An isoleucine near the end of a helix lies amid leucines and charged side chains on a MADF domain-containing protein from Arctia plantaginis, the target of this nanobody design. Every structure and binding effect described here is computed, and none is measured.

Target sequence, possibly a single domain: MNEELLISLVQKYRELYDLGDPRYHDEQRRMNIWQEIAQILNETPANCKERWKRIRDNYRRAKKLRVTKSGQAATNIKPIRFDKELSFLSPFICNEHNKI

Starting nanobody: DVQLVESGGGLVQPGGSLRLSCAASGRDLIFLMNGWFRQAPGKEREFVVAILGHKIFKDAVSLEGRFTISRDNAKNTVYLQINSLRPEDTAVYYCASGEFVFGGRPLDPEDVDYWGQGTLVTVSS

In silico complex, binder last:
Amino acid sequence: MNEELLISLVQKYRELYDLGDPRYHDEQRRMNIWQEIAQILNETPANCKERWKRIRDNYRRAKKLRVTKSGQAATNIKPIRFDKELSFLSPFICNEHNKI
Amino acid sequence: DVQLVESGGGLVQPGGSLRLSCAASGRDLIFLMNGWFRQAPGKEREFVVAILGHKIFKDAVSLEGRFTISRDNAKNTVYLQINSLRPEDTAVYYCASGEFVFGGRPLDPEDVDYWGQGTLVTVSS
């Protein structure tokens, strides 16, 4: 599936990533959104959700690694996959950035 | 900024066919909803068809099956194939791009972010 398009579609549906959204826990609406995304990508909703979870979790892990490093090691770290495309997630995964 | 440039309009006989092209610059069209509107003289601009990913969004105009939208991602270009042309298809055809809205109309004219200049299709009577 086109992962960049998947990311852009998730970004448009705040319910999928923003706990503060009043419809975050609306399971019927979340199901309808994943069905729409799946139609756009020509995929199943399950495959779209699984791929998104993998992308999000990899991004969260990569961001955590960069926060915990200091000094010289930062210059040798590989670029974060989809860093620009996933930048909208920063407020929702940045709680770990506020630790020491 | 996105710039949209239509081409392929002209004068055709009834029953003929045309392929309109909409070449984009500035952004990749794959991340936007892309579509076609048309405006006949003295009438309001009306939605024809749109595409996002593999999903095609149709309305009464496109449901007859005479209008086929496609996209070439490598050329950043959207096409409209119009078959079995009729005099009532005479209009200026506009390429349009905008953000997709879940649960809304396919592409509301008020929500279109980018319009092309238009290309005239004239079907002789």

Numbering runs sequentially along each chain, without an antibody scheme. Replaced residues are always the nanobody's, and those they touch are the target's. Each candidate is built from the best design so far and compared with it.

Problem: The first candidate has tryptophan in place of Phe57, which grazes Glu36 from CDR2, and alanine in place of Glu110, a CDR3 residue without steady contact. Does this strengthen or weaken the complex?

Solution: It is predicted to strengthen it, and both replacements are kept. Trp57 brushes Ile40, Ala110 stays clear, and the nanobody's Phe102 leaves the target's Arg29. These modest shifts do not explain the gain.

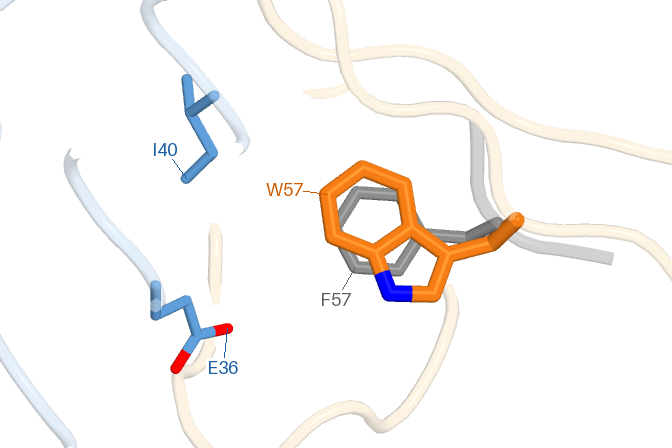
Tryptophan in place of Phe57 near Glu36 and Ile40, with the old side chain gray, the new one orange and target residues blue. Only one of the repeated predictions is pictured each time, with dashes for its possible hydrogen bonds; some don't hold up in repeat predictions, and the text doesn't count them.

Problem: In CDR3, Glu99 forms a salt bridge with Lys12, while Gly104 has no lasting contact. Are tyrosine in place of Glu99 and lysine in place of Gly104 likely to strengthen binding?

Solution: No, they are probably neutral, and neither is kept. Tyr99 rests against Lys12, Lys104 finds no partner, and the nanobody's Phe100 gains the target's Tyr13. The added packing may offset the lost charge pair.

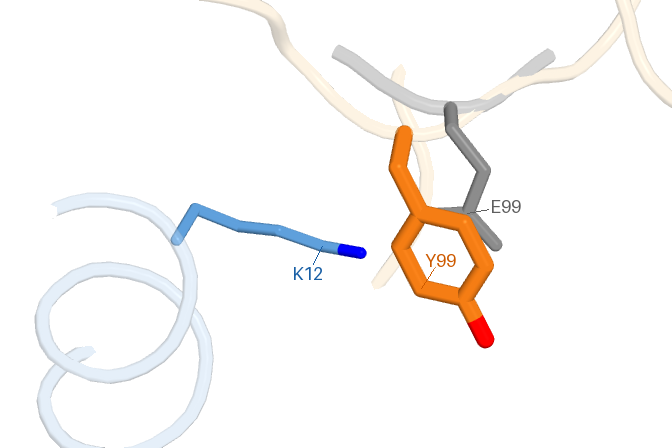
Tyrosine in place of Glu99, beside Lys12.

Problem: Judge the candidate with serine in place of Asp28, a noncontacting CDR1 residue, and valine in place of Phe102, which now lies against Leu9, Tyr13 and Glu36. Does binding drop?

Solution: No, predicted binding climbs, and both carry forward. Ser28 remains uninvolved, Val102 meets Lys12 and Tyr13, and the nanobody's Phe100 also reaches Tyr13. A smaller neighbor may let that ring settle, though the serine could contribute too.

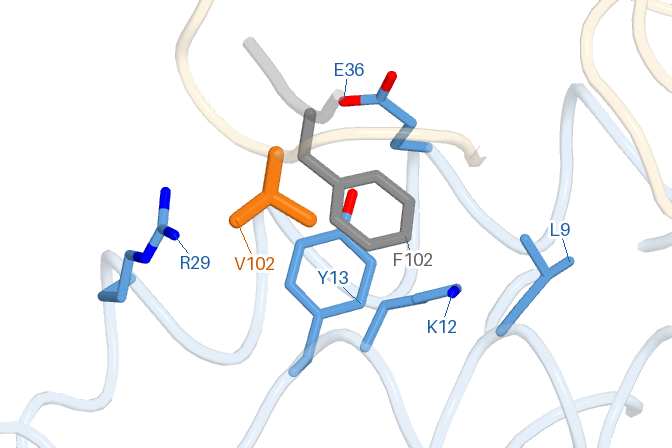
Valine in place of Phe102, among Leu9, Lys12, Tyr13, Arg29 and Glu36.

Problem: Ile30 in CDR1 skims Asn2 and Leu5, and Val102 touches Lys12 and Tyr13. Do valine in place of Ile30 and leucine in place of Val102 strengthen or weaken the complex?

Solution: They weaken it in the model and are dropped. Val30 keeps the same light contacts. Leu102 trades Lys12 for Ile33 and Glu36, and adds a backbone hydrogen bond to Tyr13. These contacts do not account for the loss.

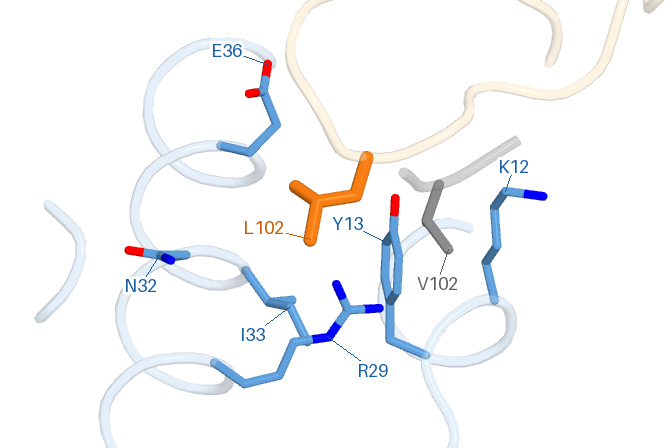
Leucine in place of Val102, near Lys12, Tyr13, Ile33 and Glu36.

Problem: In CDR2, Leu52 leans on Ile40, while His54 makes a backbone-to-backbone hydrogen bond with Ile40 and touches Leu41 and Asn42. Are aspartate in place of Leu52 and methionine in place of His54 likely to strengthen binding?

Solution: No, they probably weaken it greatly, and are discarded. No reliable bound arrangement emerges. Burying a charge against nonpolar Ile40 is a plausible cost.

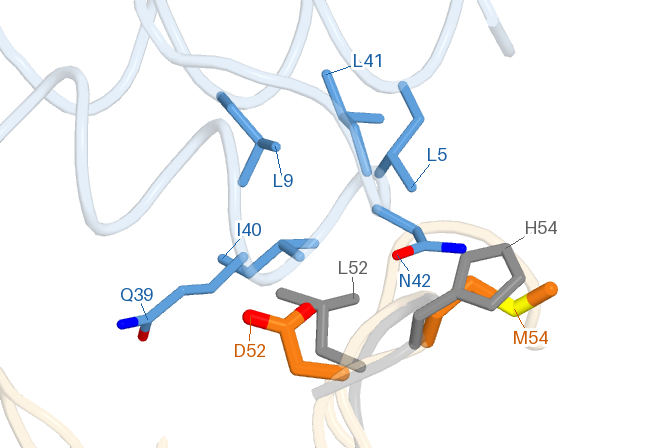
Aspartate in place of Leu52 and methionine in place of His54, overlaid on the earlier pose near Ile40, Leu41 and Asn42.

Problem: Judge leucine in place of His54, valine in place of Trp57, tyrosine in place of Phe100 and tryptophan in place of Val102. His54 and Trp57 now both rest on Ile40, Phe100 spans Leu9, Tyr13, Glu36 and Ile40, and Val102 meets Lys12 and Tyr13. Does binding drop?

Solution: Yes, predicted binding drops sharply, and nothing is kept. The nanobody cannot be placed with confidence. Larger rings may crowd CDR3, but four simultaneous replacements obscure the cause.

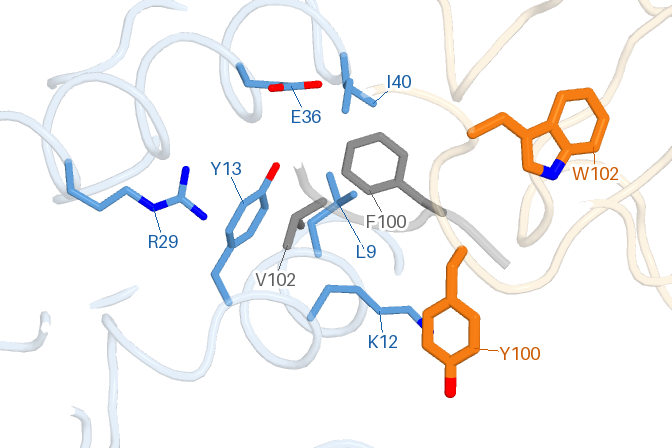
Tyrosine in place of Phe100 and tryptophan in place of Val102, overlaid on the earlier pose near Leu9, Tyr13 and Glu36.

Problem: Phe31 in CDR1 covers Glu4 and Leu5, Gly53 in CDR2 grazes Leu5 and Ile40, Glu99 pairs with Lys12, and Phe100 reaches from Leu9 to Ile40. Do tryptophan in place of both Phe31 and Glu99, leucine in place of Gly53 and tyrosine in place of Phe100 strengthen or weaken the complex?

Solution: They are predicted to weaken it severely and are set aside. The binding position becomes uncertain. Every replacement adds bulk, perhaps more than the interface can hold.

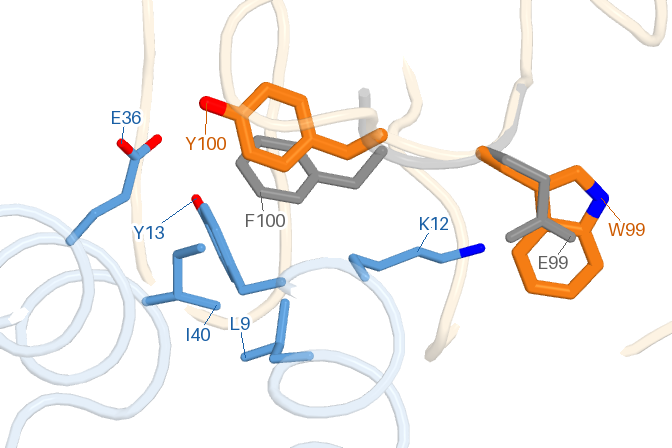
Tryptophan in place of Glu99 and tyrosine in place of Phe100, overlaid on the earlier pose near Lys12, Tyr13 and Ile40.

Problem: Leu52 touches Ile40. Lys55, also in CDR2, forms a salt bridge with Glu36, hydrogen-bonds to Gln39 and lies along Gln39 and Ile40. Is phenylalanine in place of both likely to strengthen binding?

Solution: No, it probably weakens it substantially, so both originals stay. The model finds no dependable complex. Phenylalanine can supply neither of lysine's polar bonds, which may be part of the reason.

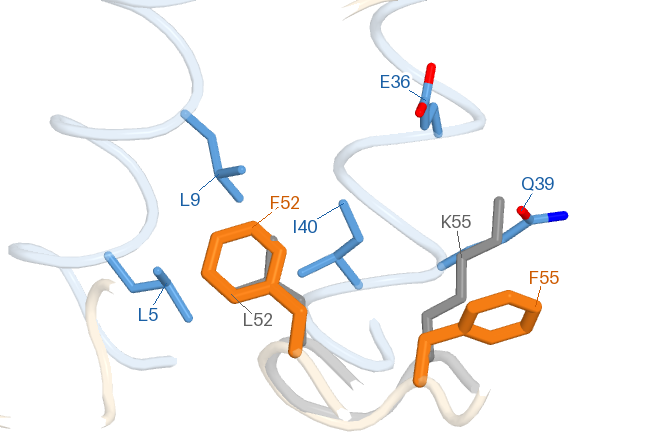
Phenylalanine in place of Leu52 and Lys55, near Glu36, Gln39 and Ile40.

Problem: Judge methionine in place of Phe100 and glycine in place of Val102, which between them cover Leu9, Lys12, Tyr13, Glu36 and Ile40. Does binding drop?

Solution: Yes, computed binding drops, and the pair is not adopted. Met100 retains Leu9, Tyr13 and Ile40 but loses Glu36, while Gly102 only brushes Tyr13 and Glu36. Removing a side chain probably reduces packing and loosens the loop.

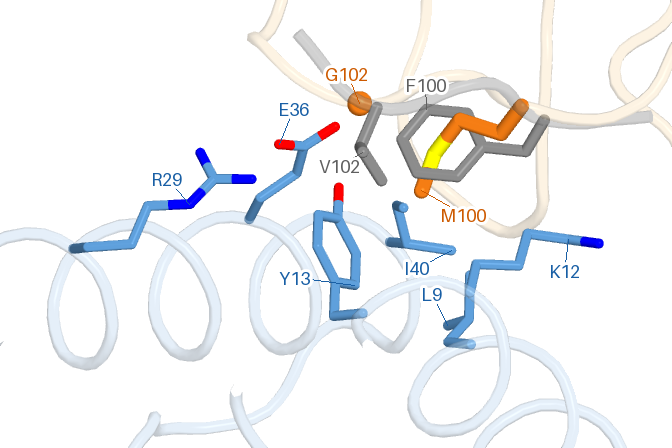
Methionine in place of Phe100 and glycine in place of Val102, near Leu9, Tyr13, Glu36 and Ile40.

Problem: Phe31 lies on Glu4 and Leu5, and Phe100 on Leu9, Tyr13, Glu36 and Ile40. Do arginine in place of Phe31 and tyrosine in place of Phe100 strengthen or weaken the complex?

Solution: They weaken the modelled complex greatly and are left behind. Arg31 touches only Glu4. Tyr100 hydrogen-bonds to Glu36 and keeps Ile40, but loses Leu9 and Tyr13. One new polar bond apparently cannot repay the lost nonpolar contact.

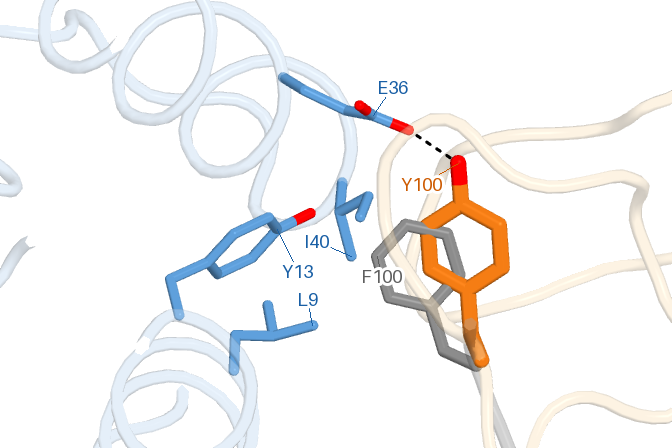
Tyrosine in place of Phe100, among Leu9, Tyr13, Glu36 and Ile40.

Problem: Lys55 bonds to Glu36 and Gln39, and Phe100 shares Glu36 and Ile40 with it. Are threonine in place of Lys55 and isoleucine in place of Phe100 likely to strengthen binding?

Solution: No, they probably weaken it by a wide margin, and neither survives. No trustworthy placement results. Threonine is uncharged and likely too short for lysine's partners, though isoleucine's branching near the backbone may also fit poorly.

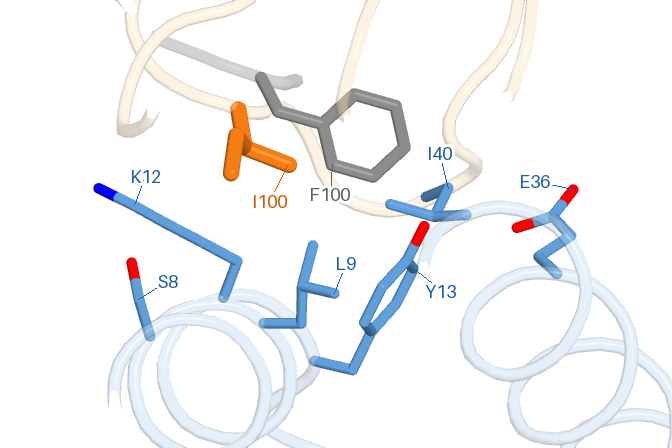
Isoleucine in place of Phe100, near Leu9, Tyr13, Glu36 and Ile40.

Problem: Judge tyrosine in place of Phe31, which covers Glu4 and Leu5, with methionine in place of Leu52, which sits on Ile40. Does binding drop?

Solution: Yes, predicted binding falls steeply, and the originals remain. Tyr31 keeps both partners and adds Ser8, while Met52 still touches Ile40. The contacts leave so large a loss unexplained.

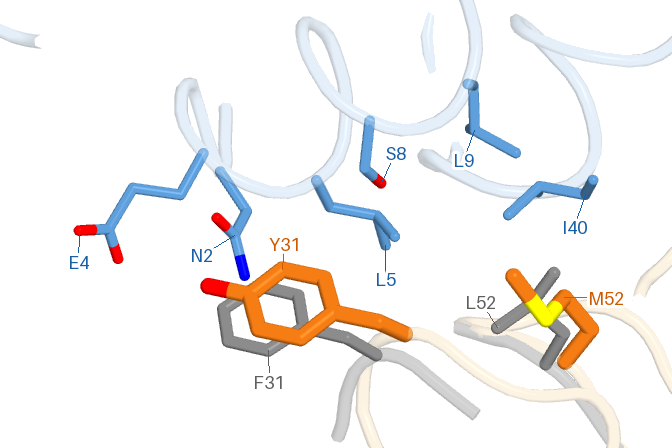
Tyrosine in place of Phe31 and methionine in place of Leu52, near Glu4, Leu5, Ser8 and Ile40.

Problem: His54 holds the backbone of Ile40, and Lys55 bonds to Glu36 and Gln39. Do tyrosine in place of His54 and histidine in place of Lys55 strengthen or weaken the complex?

Solution: They are expected to weaken it greatly and are not retained. Tyr54 preserves the histidine's contacts, including the backbone bond. His55 still touches Gln39 and Ile40 but loses both polar bonds, making this shorter, mostly neutral side chain the likelier cause.

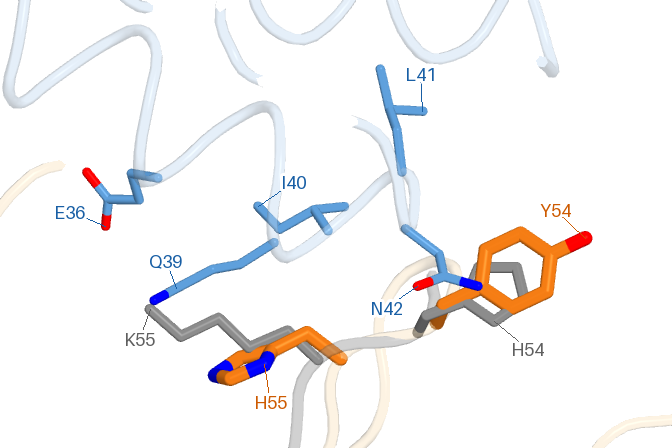
Tyrosine in place of His54 and histidine in place of Lys55, along Glu36, Gln39, Ile40, Leu41 and Asn42.

Problem: In CDR3, Val101 has no steady partner, while Val102 meets Lys12 and Tyr13. Are isoleucine in place of Val101 and phenylalanine in place of Val102 likely to strengthen binding?

Solution: No, they probably weaken it, so both valines stay. Ile101 makes no lasting contact, Phe102 touches Tyr13 and Glu36, and the nanobody's Phe100 loses Tyr13. This mirrors the earlier change to valine, suggesting that the two rings compete for space.

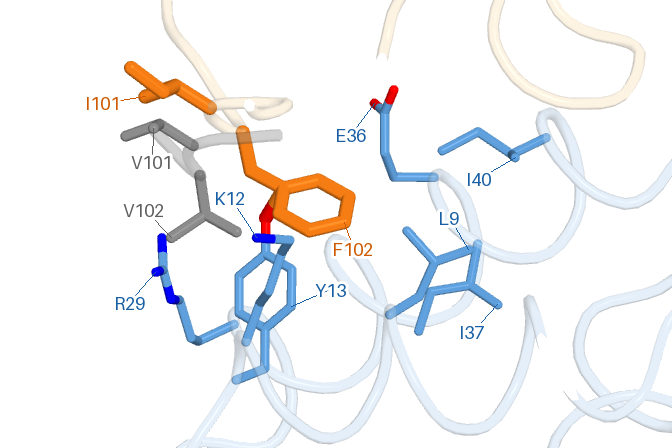
Isoleucine in place of Val101 and phenylalanine in place of Val102, near Lys12, Tyr13 and Glu36.

Problem: Judge asparagine in place of Gly53, which skims Leu5 and Ile40, with tyrosine in place of Lys55, the partner of Glu36 and Gln39. Does binding drop?

Solution: Yes, modelled binding drops heavily, and the candidate is discarded. Its position on the target is unresolved. The salt bridge can no longer form, and there may be little room for a side chain at nanobody position 53.

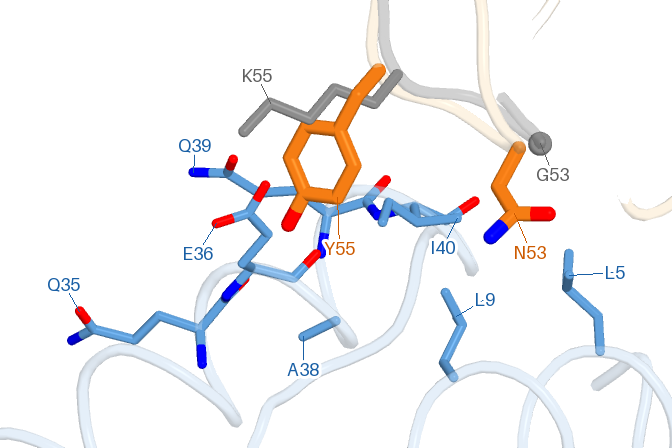
Asparagine in place of Gly53 and tyrosine in place of Lys55, overlaid on the earlier pose near Leu5, Glu36, Gln39 and Ile40.

Problem: Phe100 and Val102 together cover Leu9, Lys12, Tyr13, Glu36 and Ile40, while Asn34 in CDR1 and Pro106 in CDR3 lack steady contacts. Do leucine in place of both Phe100 and Val102, threonine in place of Asn34 and arginine in place of Pro106 strengthen or weaken the complex?

Solution: They are predicted to strengthen it, and all four carry forward. Leu100 keeps Glu36 and Ile40, Leu102 settles against Arg29, Asn32, Ile33 and Glu36, and the other two stay clear. Leucine at 102 appeared earlier in a losing candidate, so its value may depend on a smaller neighbor or on indirect changes to loop shape.

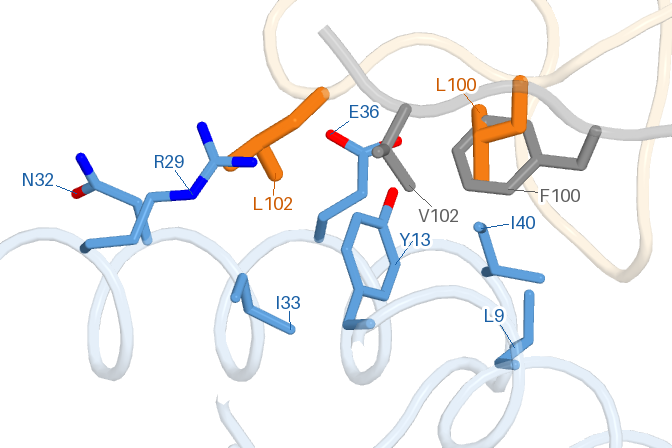
Leucine in place of Phe100 and Val102, along Arg29, Asn32, Ile33, Glu36 and Ile40.

Problem: Ile30 grazes Asn2 and Leu5, while Leu52, His54 and Trp57 surround Ile40. Are leucine in place of both Ile30 and Trp57, arginine in place of Leu52 and aspartate in place of His54 likely to strengthen binding?

Solution: No, they probably weaken it drastically, and none is kept. No convincing complex emerges. Two new charges and a lost ring plausibly spoil the nonpolar cover over Ile40.

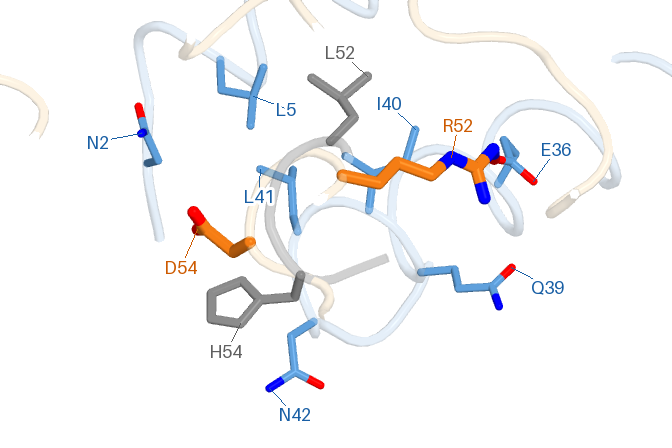
Arginine in place of Leu52 and aspartate in place of His54, near Glu36, Ile40, Leu41 and Asn42.

The best design overall is the candidate with leucines at 100 and 102, which also carries Ser28, Thr34, Trp57, Arg106 and Ala110. It is predicted to bind far better than the starting nanobody, with a confidently modelled interface.

Its sequence: DVQLVESGGGLVQPGGSLRLSCAASGRSLIFLMTGWFRQAPGKEREFVVAILGHKIWKDAVSLEGRFTISRDNAKNTVYLQINSLRPEDTAVYYCASGELVLGGRRLDPADVDYWGQGTLVTVSS

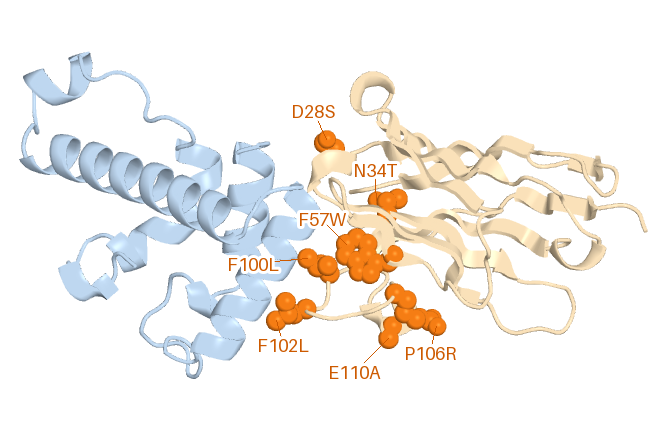
The whole final complex, with the target pale blue, the nanobody pale orange and side chains that differ from the start as orange spheres.

The predictions favor a binder that encloses the target's Ile40 in nonpolar side chains, here Leu52, Trp57 and Leu100, and hydrogen-bonds to its backbone, as His54 does. They favor a long, positive side chain at binder position 55 to reach the target's Glu36 and Gln39, and phenylalanine at 31 over the target's Glu4 and Leu5. The binder's Glu99 pairs with the target's Lys12, although a candidate with tyrosine there fares about equally well. At binder positions 100 and 102, two medium-sized aliphatic residues lying along the target's helix from Arg29 to Ile40 do best.

The predictions disfavor replacing the binder's Lys55, Leu52 or Phe31, adding charge beside the target's Ile40, enlarging the binder's Gly53, and putting tyrosine at binder position 100 or either glycine or a large ring at 102. Because every candidate combines replacements, these preferences are inferred from groups of changes.